Editing a minibinder against a C2H2-type domain-containing protein

The target is a C2H2-type domain-containing protein from Thermoprotei, possibly a single domain of it: MQEVPEGVTEALRYLVVKVLAGDVVILYALKEYLIDGESPSTLSHKYRIGKFKLRGYIQRVVEKAGNYRVAQAIVRTAFSSLAALTPIVVKVPGGYYCTVCGRILTMNPERHVRLEHKDLVDRVVADCVKLAKRSKS

The starting minibinder is: QVMTFEQFRRIAERILEQYRGRKYKDPKEFAEVLAELIKQAPEVRRHEPNLSSADERIIERLVRELERYLALLRKAQ

Computed backbone of the complex, before any changes:
């Protein structure tokens, strides 16, 4: 059948929202963990991410993907596309600024991206899915 | 925090356009945005040590414009 598994799409959506919301560091940490085999302790120190928080991100990606090997495959095939995304939210002393809306956010940046920029998220996710299908052939 | 050159360039250009179009609501908030982008430029250089001379000149130009607009914005208050 032509459809990618729903877990692949949802894991990609999770990552797209993270990057667009400005959390680009998590993408690099996930790639180095899942693909390069770096330990959570090393990555926690390198990227200044709490170890518990990093393990939570890994767990969420693996859960959405369905298993560890699928999570690895998603990141392996999509990393360059995800890394090329330009965040739309920038952290500033006063909070989180959305560079598209032109204002400081009153809600969590990821929630803002999911709700107010759904069309952008859907388009980017669809593009990532197309690239994932291409690399399988 | 961690941005590639291309991400920094696109964000900075978007913010400069917002200044020129007066598309910000609160000048104090916007001043913080300008200041933060200026602060991030050295971090971009640190994370991408292989930047071309052309890319370095683009960063320098963007920072100069950000600094100019920040000064103008603060003076107008």
């Amino acid at each position: 059948m032509q459809e990618v598994p729903e877990g692949v799409t949802e894991a990609l959506r999770y990552l797209v929202v993270k990057v667009l919301a400005g959390d680009v560091v998590i993408l690099y940490a996930l790639k180095e963990y899942l693909i390069d085999g770096e330990s959570p302790s090393t990555l926690s120190h390198k990227y200044r991410i709490g170890k518990f928080k990093l393990r939570g991100y890994i767990q969420r990606v693996v859960e959405k993907a369905g298993n560890y090997r699928v999570a690895q495959a998603i990141v392996r095939t999509a990393f360059s596309s995800l890394a090329a995304l330009t965040p739309i939210v920038v952290k500033v002393p006063g909070g989180y600024y959305c560079t598209v809306c032109g204002r400081i956010l009153t809600m969590n940046p990821e929630r803002h991206v999911r709700l107010e920029h759904k069309d952008l998220v859907d388009r980017v996710v669809a593009d990532c899915v197309k690239l994932a299908k291409r690399s399988k052939s | 925090q961690v941005m590639t050159f291309e991400q920094f360039r696109r964000i900075a250009e978007r913010i400069l356009e917002q200044y020129r179009g007066r598309k910000y609501k609160d000048p104090k908030e916007f001043a913080e945005v300008l200041a933060e982008l200026i602060k991030q430029a050295p971090e971009v250089r640190r994370h991408e040590p292989n930047l071309s001379s052309a890319d370095e000149r683009i960063i320098e130009r963007l920072v100069r414009e950000l600094e100019r607009y920040l000064a103008l914005l603060r003076k107008a208050q």

Nothing here is measured: all structures and outcomes are computed predictions.

In the binder, loop residue V2 touches target V25, Q18 in helix 1 hydrogen-bonds to target Y97 and the T99 backbone, and R74 in helix 3 makes no lasting contact. Does changing V to Y at position 2, Q to L at position 18 and R to E at position 74 strengthen binding?

Yes, predicted binding is stronger, and all three edits carry forward. Y2 reaches target V25, Y28 and Y47, while L18 gives up the hydrogen bonds and rests against target T99. E74 stays off the interface, and binder I11 and R14 lose contacts. The aromatic ring may help by covering more surface, but no edit can be credited alone.

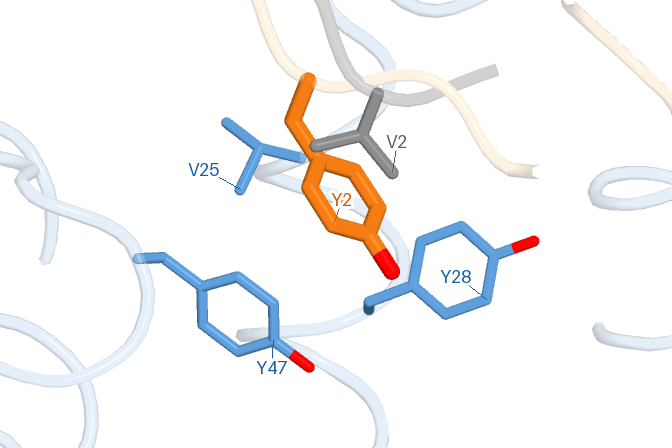
V to Y at position 2, with the old side chain gray, the new one orange, and target V25, Y28 and Y47 blue. Throughout, dashed lines are the polar contacts of just the one model drawn; the discussion ignores those that don't recur across predictions.

Binder R10 in helix 1 hydrogen-bonds to the target's A84 backbone and touches T86, while E36 in helix 2 lies against target V92. Would I regret ordering R to V at position 10 with E to K at position 36?

Probably; predicted binding gets far worse. V10 has no stable contact, and K36 meets target P93. The binder shifts, gaining contacts through R14 and L15 but pulling Y2 off target V25 and Y47. Losing arginine's reach and hydrogen bond may contribute.

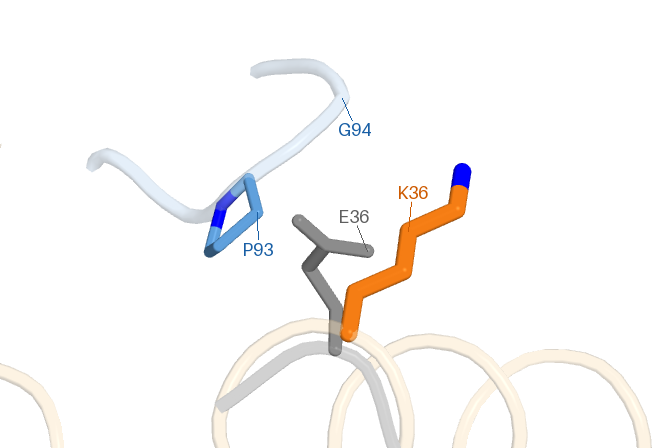
E to K at position 36 near target P93 and G94, with the old binder overlaid on the new pose.

Binder L18 touches target T99, and loop residue Y24 grazes target Y97 and G102. Compared with the best design so far, does L to V at position 18 with Y to F at position 24 improve binding?

No, modelled binding declines. V18 touches target Y97 and T99, and F24 remains marginal. The binder shifts here too, and Y2 loses target V25 and Y47, which may outweigh the contacts gained by binder I11 and R14.

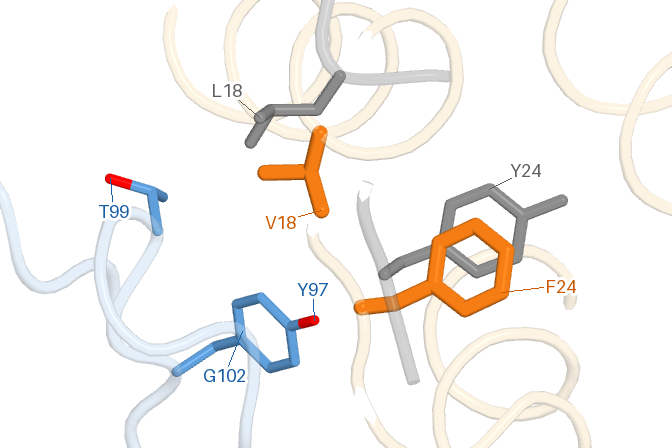
L to V at position 18 and Y to F at position 24, with target Y97, T99 and G102.

Binder R10 still contacts target A84 and T86. Should R to P at position 10 be avoided?

Yes, predicted binding drops. P10 still touches target T86 but cannot donate a hydrogen bond to the A84 backbone. That loss is a plausible cause, and proline may also strain the helix.

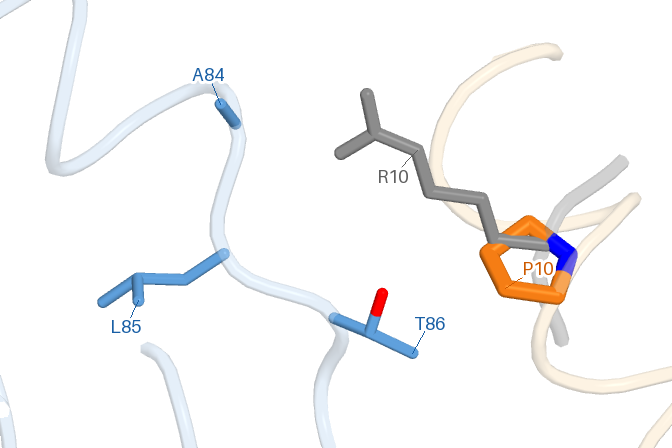
R to P at position 10, with target A84, L85 and T86.

Binder Q7 in helix 1 touches target V24, while E32 in helix 2 touches target V92 and hydrogen-bonds to the G94 backbone. Will Q to K at position 7 with E to D at position 32 let the binder engage more strongly?

No, it is predicted to engage far less strongly. K7 hydrogen-bonds to the backbone of target A83 and L85 and meets P87, but D32 only brushes target P93, and binder Y2 loses target V25 and Y47. Aspartate may be too short to reach V92, and the new hydrogen bonds apparently do not offset the losses.

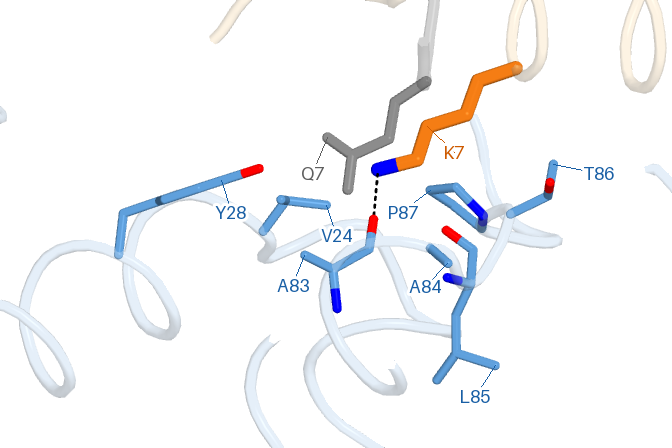
Q to K at position 7, with target V24, Y28 and A83 through P87.

Besides Q7 on target V24 and E32 on target V92 and G94, the binder has E29 in helix 2, which lies against target Y97 and I104 and hydrogen-bonds to the I104 backbone. With Q to N at position 7, E to M at position 29 and E to S at position 32, is binding stronger or weaker?

Much weaker, in the prediction. N7 and M29 keep the same neighbours, though M29 lacks the hydrogen bond. S32 hardly reaches target V92, and binder E36 loses it, so uncovering that valine is one possible cost.

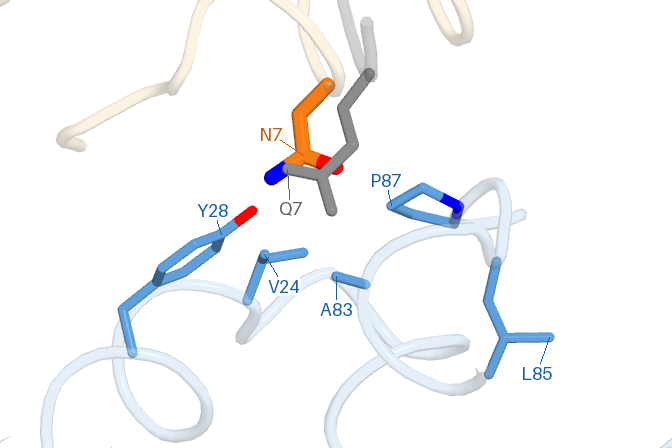
Q to N at position 7, with target V24, Y28, A83, L85 and P87.

Binder E29 both covers target Y97 and I104 and bonds to the I104 backbone. Does E to D at position 29 strengthen binding?

No, computed binding stays about the same, and the edit is not kept. D29 touches both residues without the hydrogen bond, suggesting that this bond adds little.

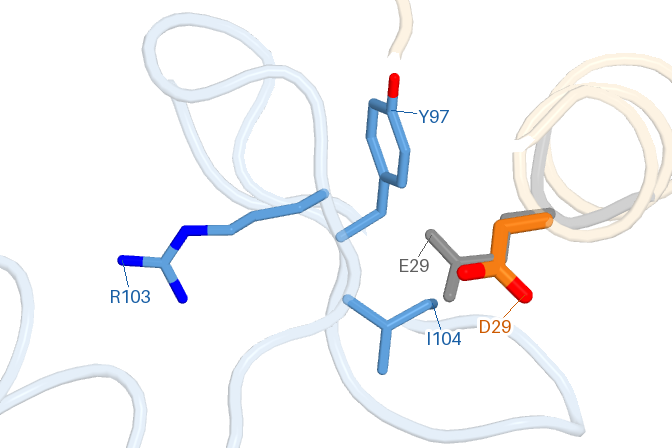
E to D at position 29, with target Y97, R103 and I104.

Binder Y2 covers target V25, Y28 and Y47, and I11 in helix 1 sits against target P87. Would I regret ordering Y to I at position 2 with I to T at position 11?

Probably; expected binding is far worse. I2 holds no lasting contact, and T11 touches target V90 instead of P87. Both edits shrink a side chain that faces largely nonpolar surface, so either could be responsible.

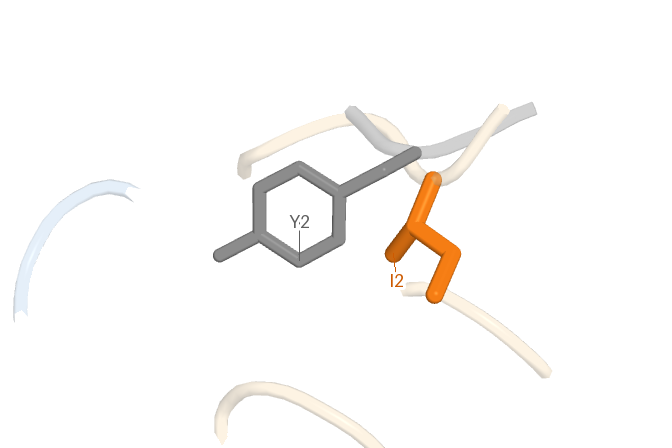
Y to I at position 2, with the old binder overlaid on the new pose and no target residue near enough to draw.

Binder I15 in helix 1 only skims target T99. Compared with the best design so far, does I to L at position 15 improve binding?

Yes, predicted binding improves, and the edit carries forward. L15 settles against target T99. Binder Q7 now touches target P87 and bonds to the L85 backbone, and binder K25 forms a backbone-to-backbone hydrogen bond with target G102. Leucine branches farther from the backbone than isoleucine, which may seat the helix better.

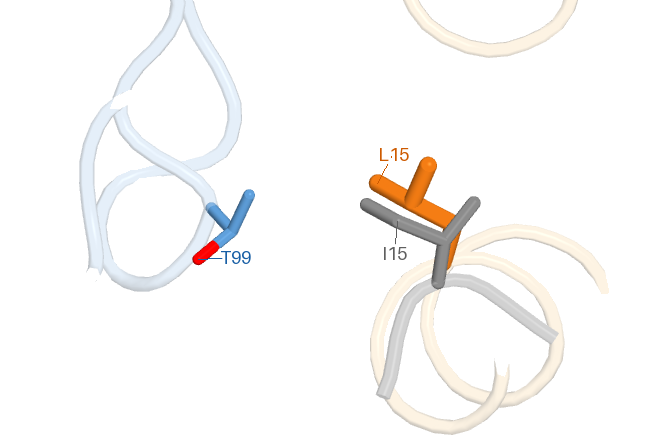
I to L at position 15, with target T99.

Binder loop residue K23 grazes target C101 and G102, E32 bonds to the target's G94 backbone, and S53 in helix 3 has no stable contact. Should the combination of K to R at position 23, E to R at position 32 and S to P at position 53 be avoided?

Yes, modelled binding drops sharply. R23 just brushes target G102, R32 just brushes target P93, and P53 stays off the interface. Binder Y2, K25 and V33 lose target V24, R103 and V90, respectively. The charge reversal at position 32 is a suspect, though proline could also disturb helix 3.

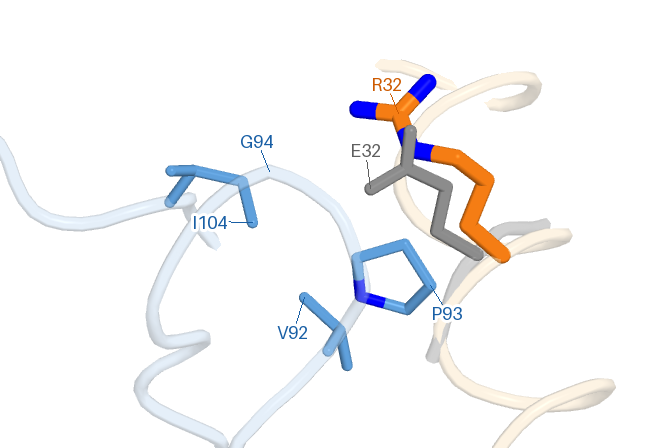
E to R at position 32, with target V92, P93, G94 and I104.

Binder I11 now nestles among target T86, P87 and V90. Will I to A at position 11 let the binder engage more strongly?

No, far less strongly by prediction. The binder can no longer be placed reliably, so its contacts cannot be read. Alanine is probably too small to fill this largely nonpolar patch.

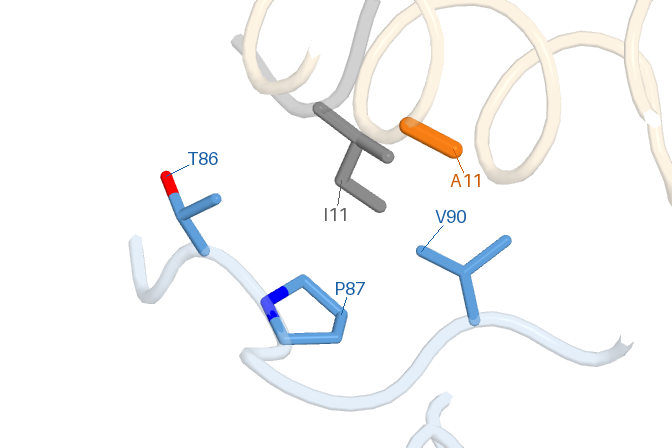
I to A at position 11, with target T86, P87 and V90.

Binder Y2 now touches target V24 and Y28, E32 bonds to target G94, and E43 in helix 2 has no lasting contact. Which word fits binding after Y to F at position 2, E to R at position 32 and E to Q at position 43: stronger or weaker?

Weaker, by a large predicted margin. F2 covers target V24, V25 and Y28, and Q43 stays off the interface. R32 again only grazes target P93, and binder V33 again loses target V90. The repetition points toward R32 without isolating it.

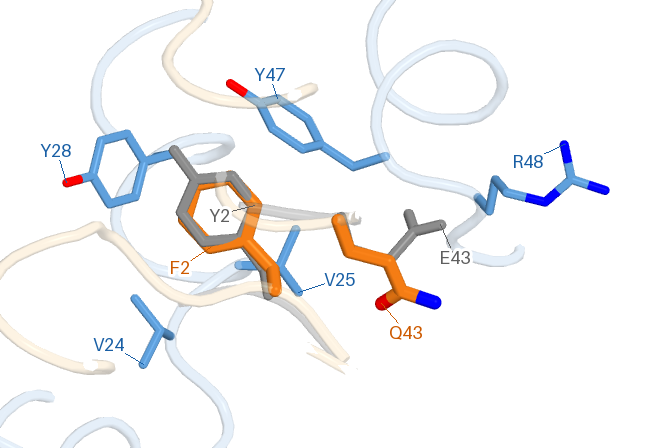
Y to F at position 2 and E to Q at position 43, with target V24, V25, Y28, Y47 and R48.

In binder helix 2, F30 rests on target Y97 and E32 bonds to the target's G94 backbone. Does F to L at position 30 with E to I at position 32 strengthen binding?

Yes, computed binding strengthens, and both edits carry forward. L30 scarcely reaches target Y97, but binder L15 and L18 now meet that ring, and R14 bonds to the target's P87 backbone. I32 lies against target V92, a nonpolar match that aspartate, serine and arginine fail to make. Either that match or the rearrangement around Y97 could explain the gain.

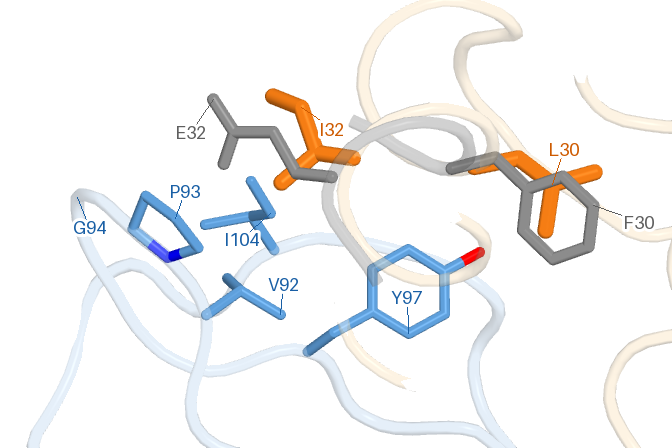
E to I at position 32 and F to L at position 30, with target V92, P93, G94, Y97 and I104.

Binder loop residue K25 pairs its backbone with that of target G102 and leans on target R103. Would I regret ordering K to R at position 25?

Not really; predicted binding is essentially unchanged, and K25 stays. R25 keeps both contacts, with its positive charge close to that of target R103. The backbone bond needs no particular side chain, which may explain the tolerance.

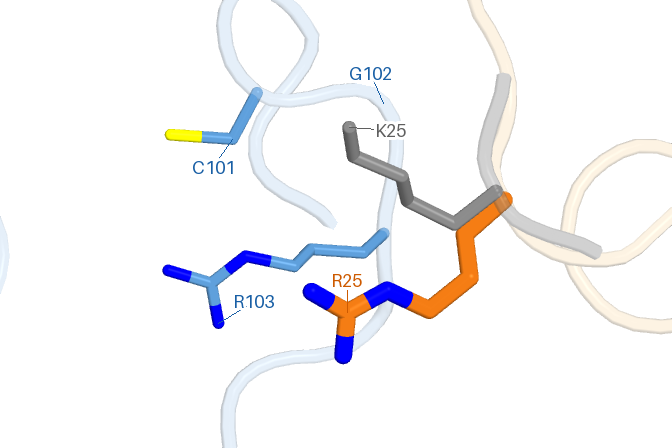
K to R at position 25, with target C101, G102 and R103.

Binder K23 skims target C101 and G102, and V33 in helix 2 touches target V90, V92 and Y97. Compared with the best design so far, does K to R at position 23 with V to I at position 33 improve binding?

No, modelled binding is on a par, and neither edit is kept. Both residues keep their neighbours. Binder M3 gains target V90, while Y2 loses target V24 and L15 and L18 lose target Y97. The site seems to accept the extra bulk without benefit.

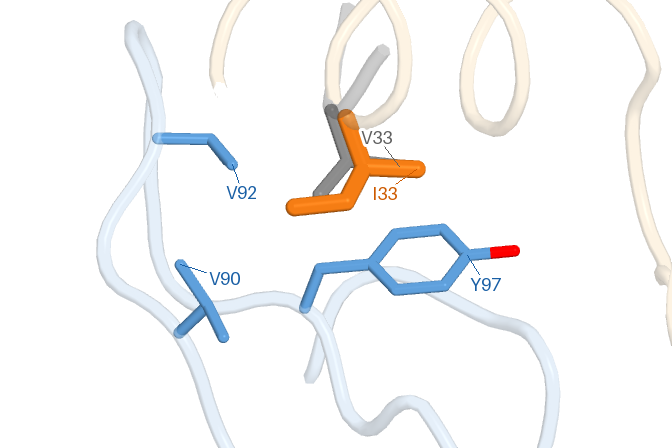
V to I at position 33, with target V90, V92 and Y97.

Binder K23 is still at the fringe, beside target C101 and G102. Should K to R at position 23 on its own be avoided?

Not necessarily; it is predicted to be neutral, and is not carried forward. R23 is just as peripheral, probably leaving little to gain or lose, although binder L18 slips off target Y97.

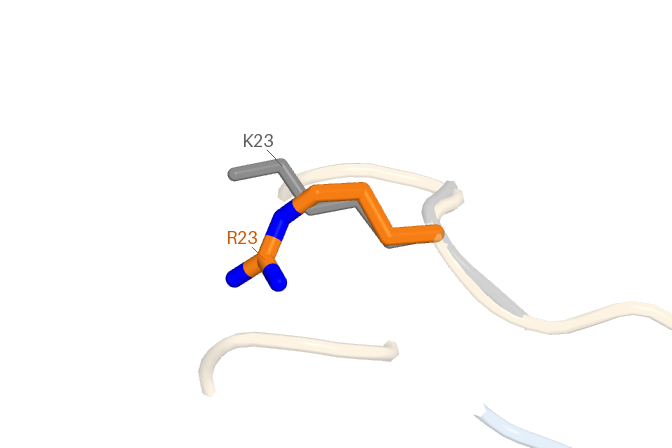
K to R at position 23, with no target residue near enough to draw.

Binder Q7 bonds to the target's L85 backbone and touches P87, and R10 touches target T86. Will Q to E at position 7 with R to I at position 10 let the binder engage more strongly?

No, it is expected to engage less strongly. E7 touches target T86 and P87, and I10 keeps T86, but the L85 bond disappears. Binder Q1 also loses target K91, and Y2 loses target V24. Charged glutamate cannot donate a hydrogen bond to a backbone carbonyl, which may be part of the cost alongside the loss of arginine.

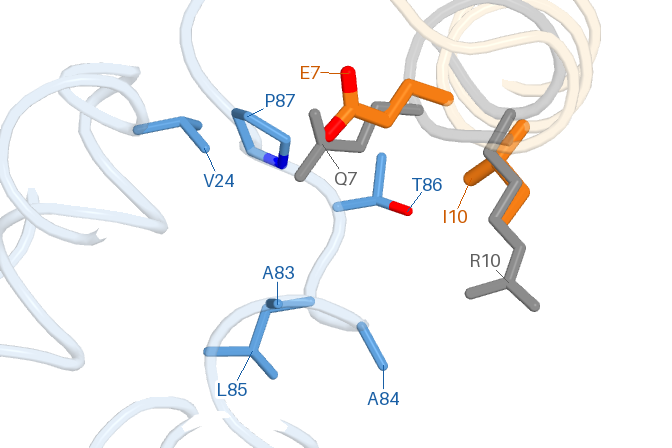
Q to E at position 7 and R to I at position 10, with target V24 and A83 through P87.

The best design overall carries Y2, L15, L18, L30, I32 and E74, and is predicted to bind far better than the start, with a confidently modelled interface: QYMTFEQFRRIAERLLELYRGRKYKDPKELAIVLAELIKQAPEVRRHEPNLSSADERIIERLVRELERYLALLEKAQ

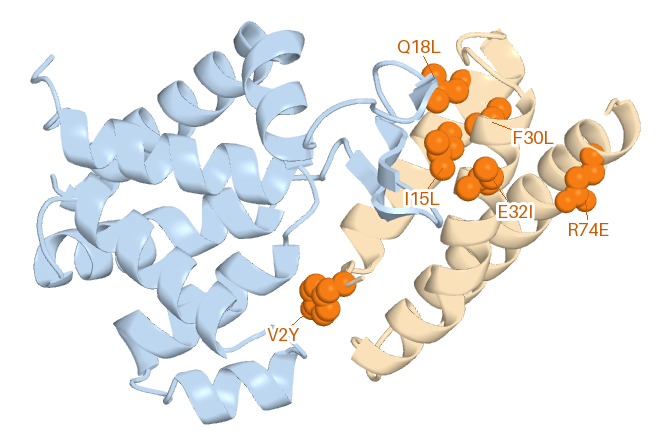
The final complex, with the target pale blue, the binder pale orange and the side chains that differ from the start as orange spheres.

The predictions favor a binder that covers this target's nonpolar patches. That means a bulky hydrophobic residue at binder position 11 against target T86 and V90, and leucine at position 15 against target Y97 and T99, both supported by single edits. Combined edits suggest an aromatic ring at position 2 for target V24, V25 and Y28, leucine at 18 for target Y97 and T99, and isoleucine at 32 for target V92, accompanied by leucine at 30. Valine or isoleucine suits position 33, against target V90, V92 and Y97.

Around this core, the predictions favor keeping binder Q7, R14 and K25, which hydrogen-bond to the target's backbone, and R10 beside target T86. Swaps that preserve charge are tolerated at positions 23, 25 and 29. The predictions argue against shrinking position 11 or putting proline at 10 and, less certainly because other edits accompany them, against replacing Q7, placing valine or isoleucine at 10, or putting a short polar or positively charged side chain at 32.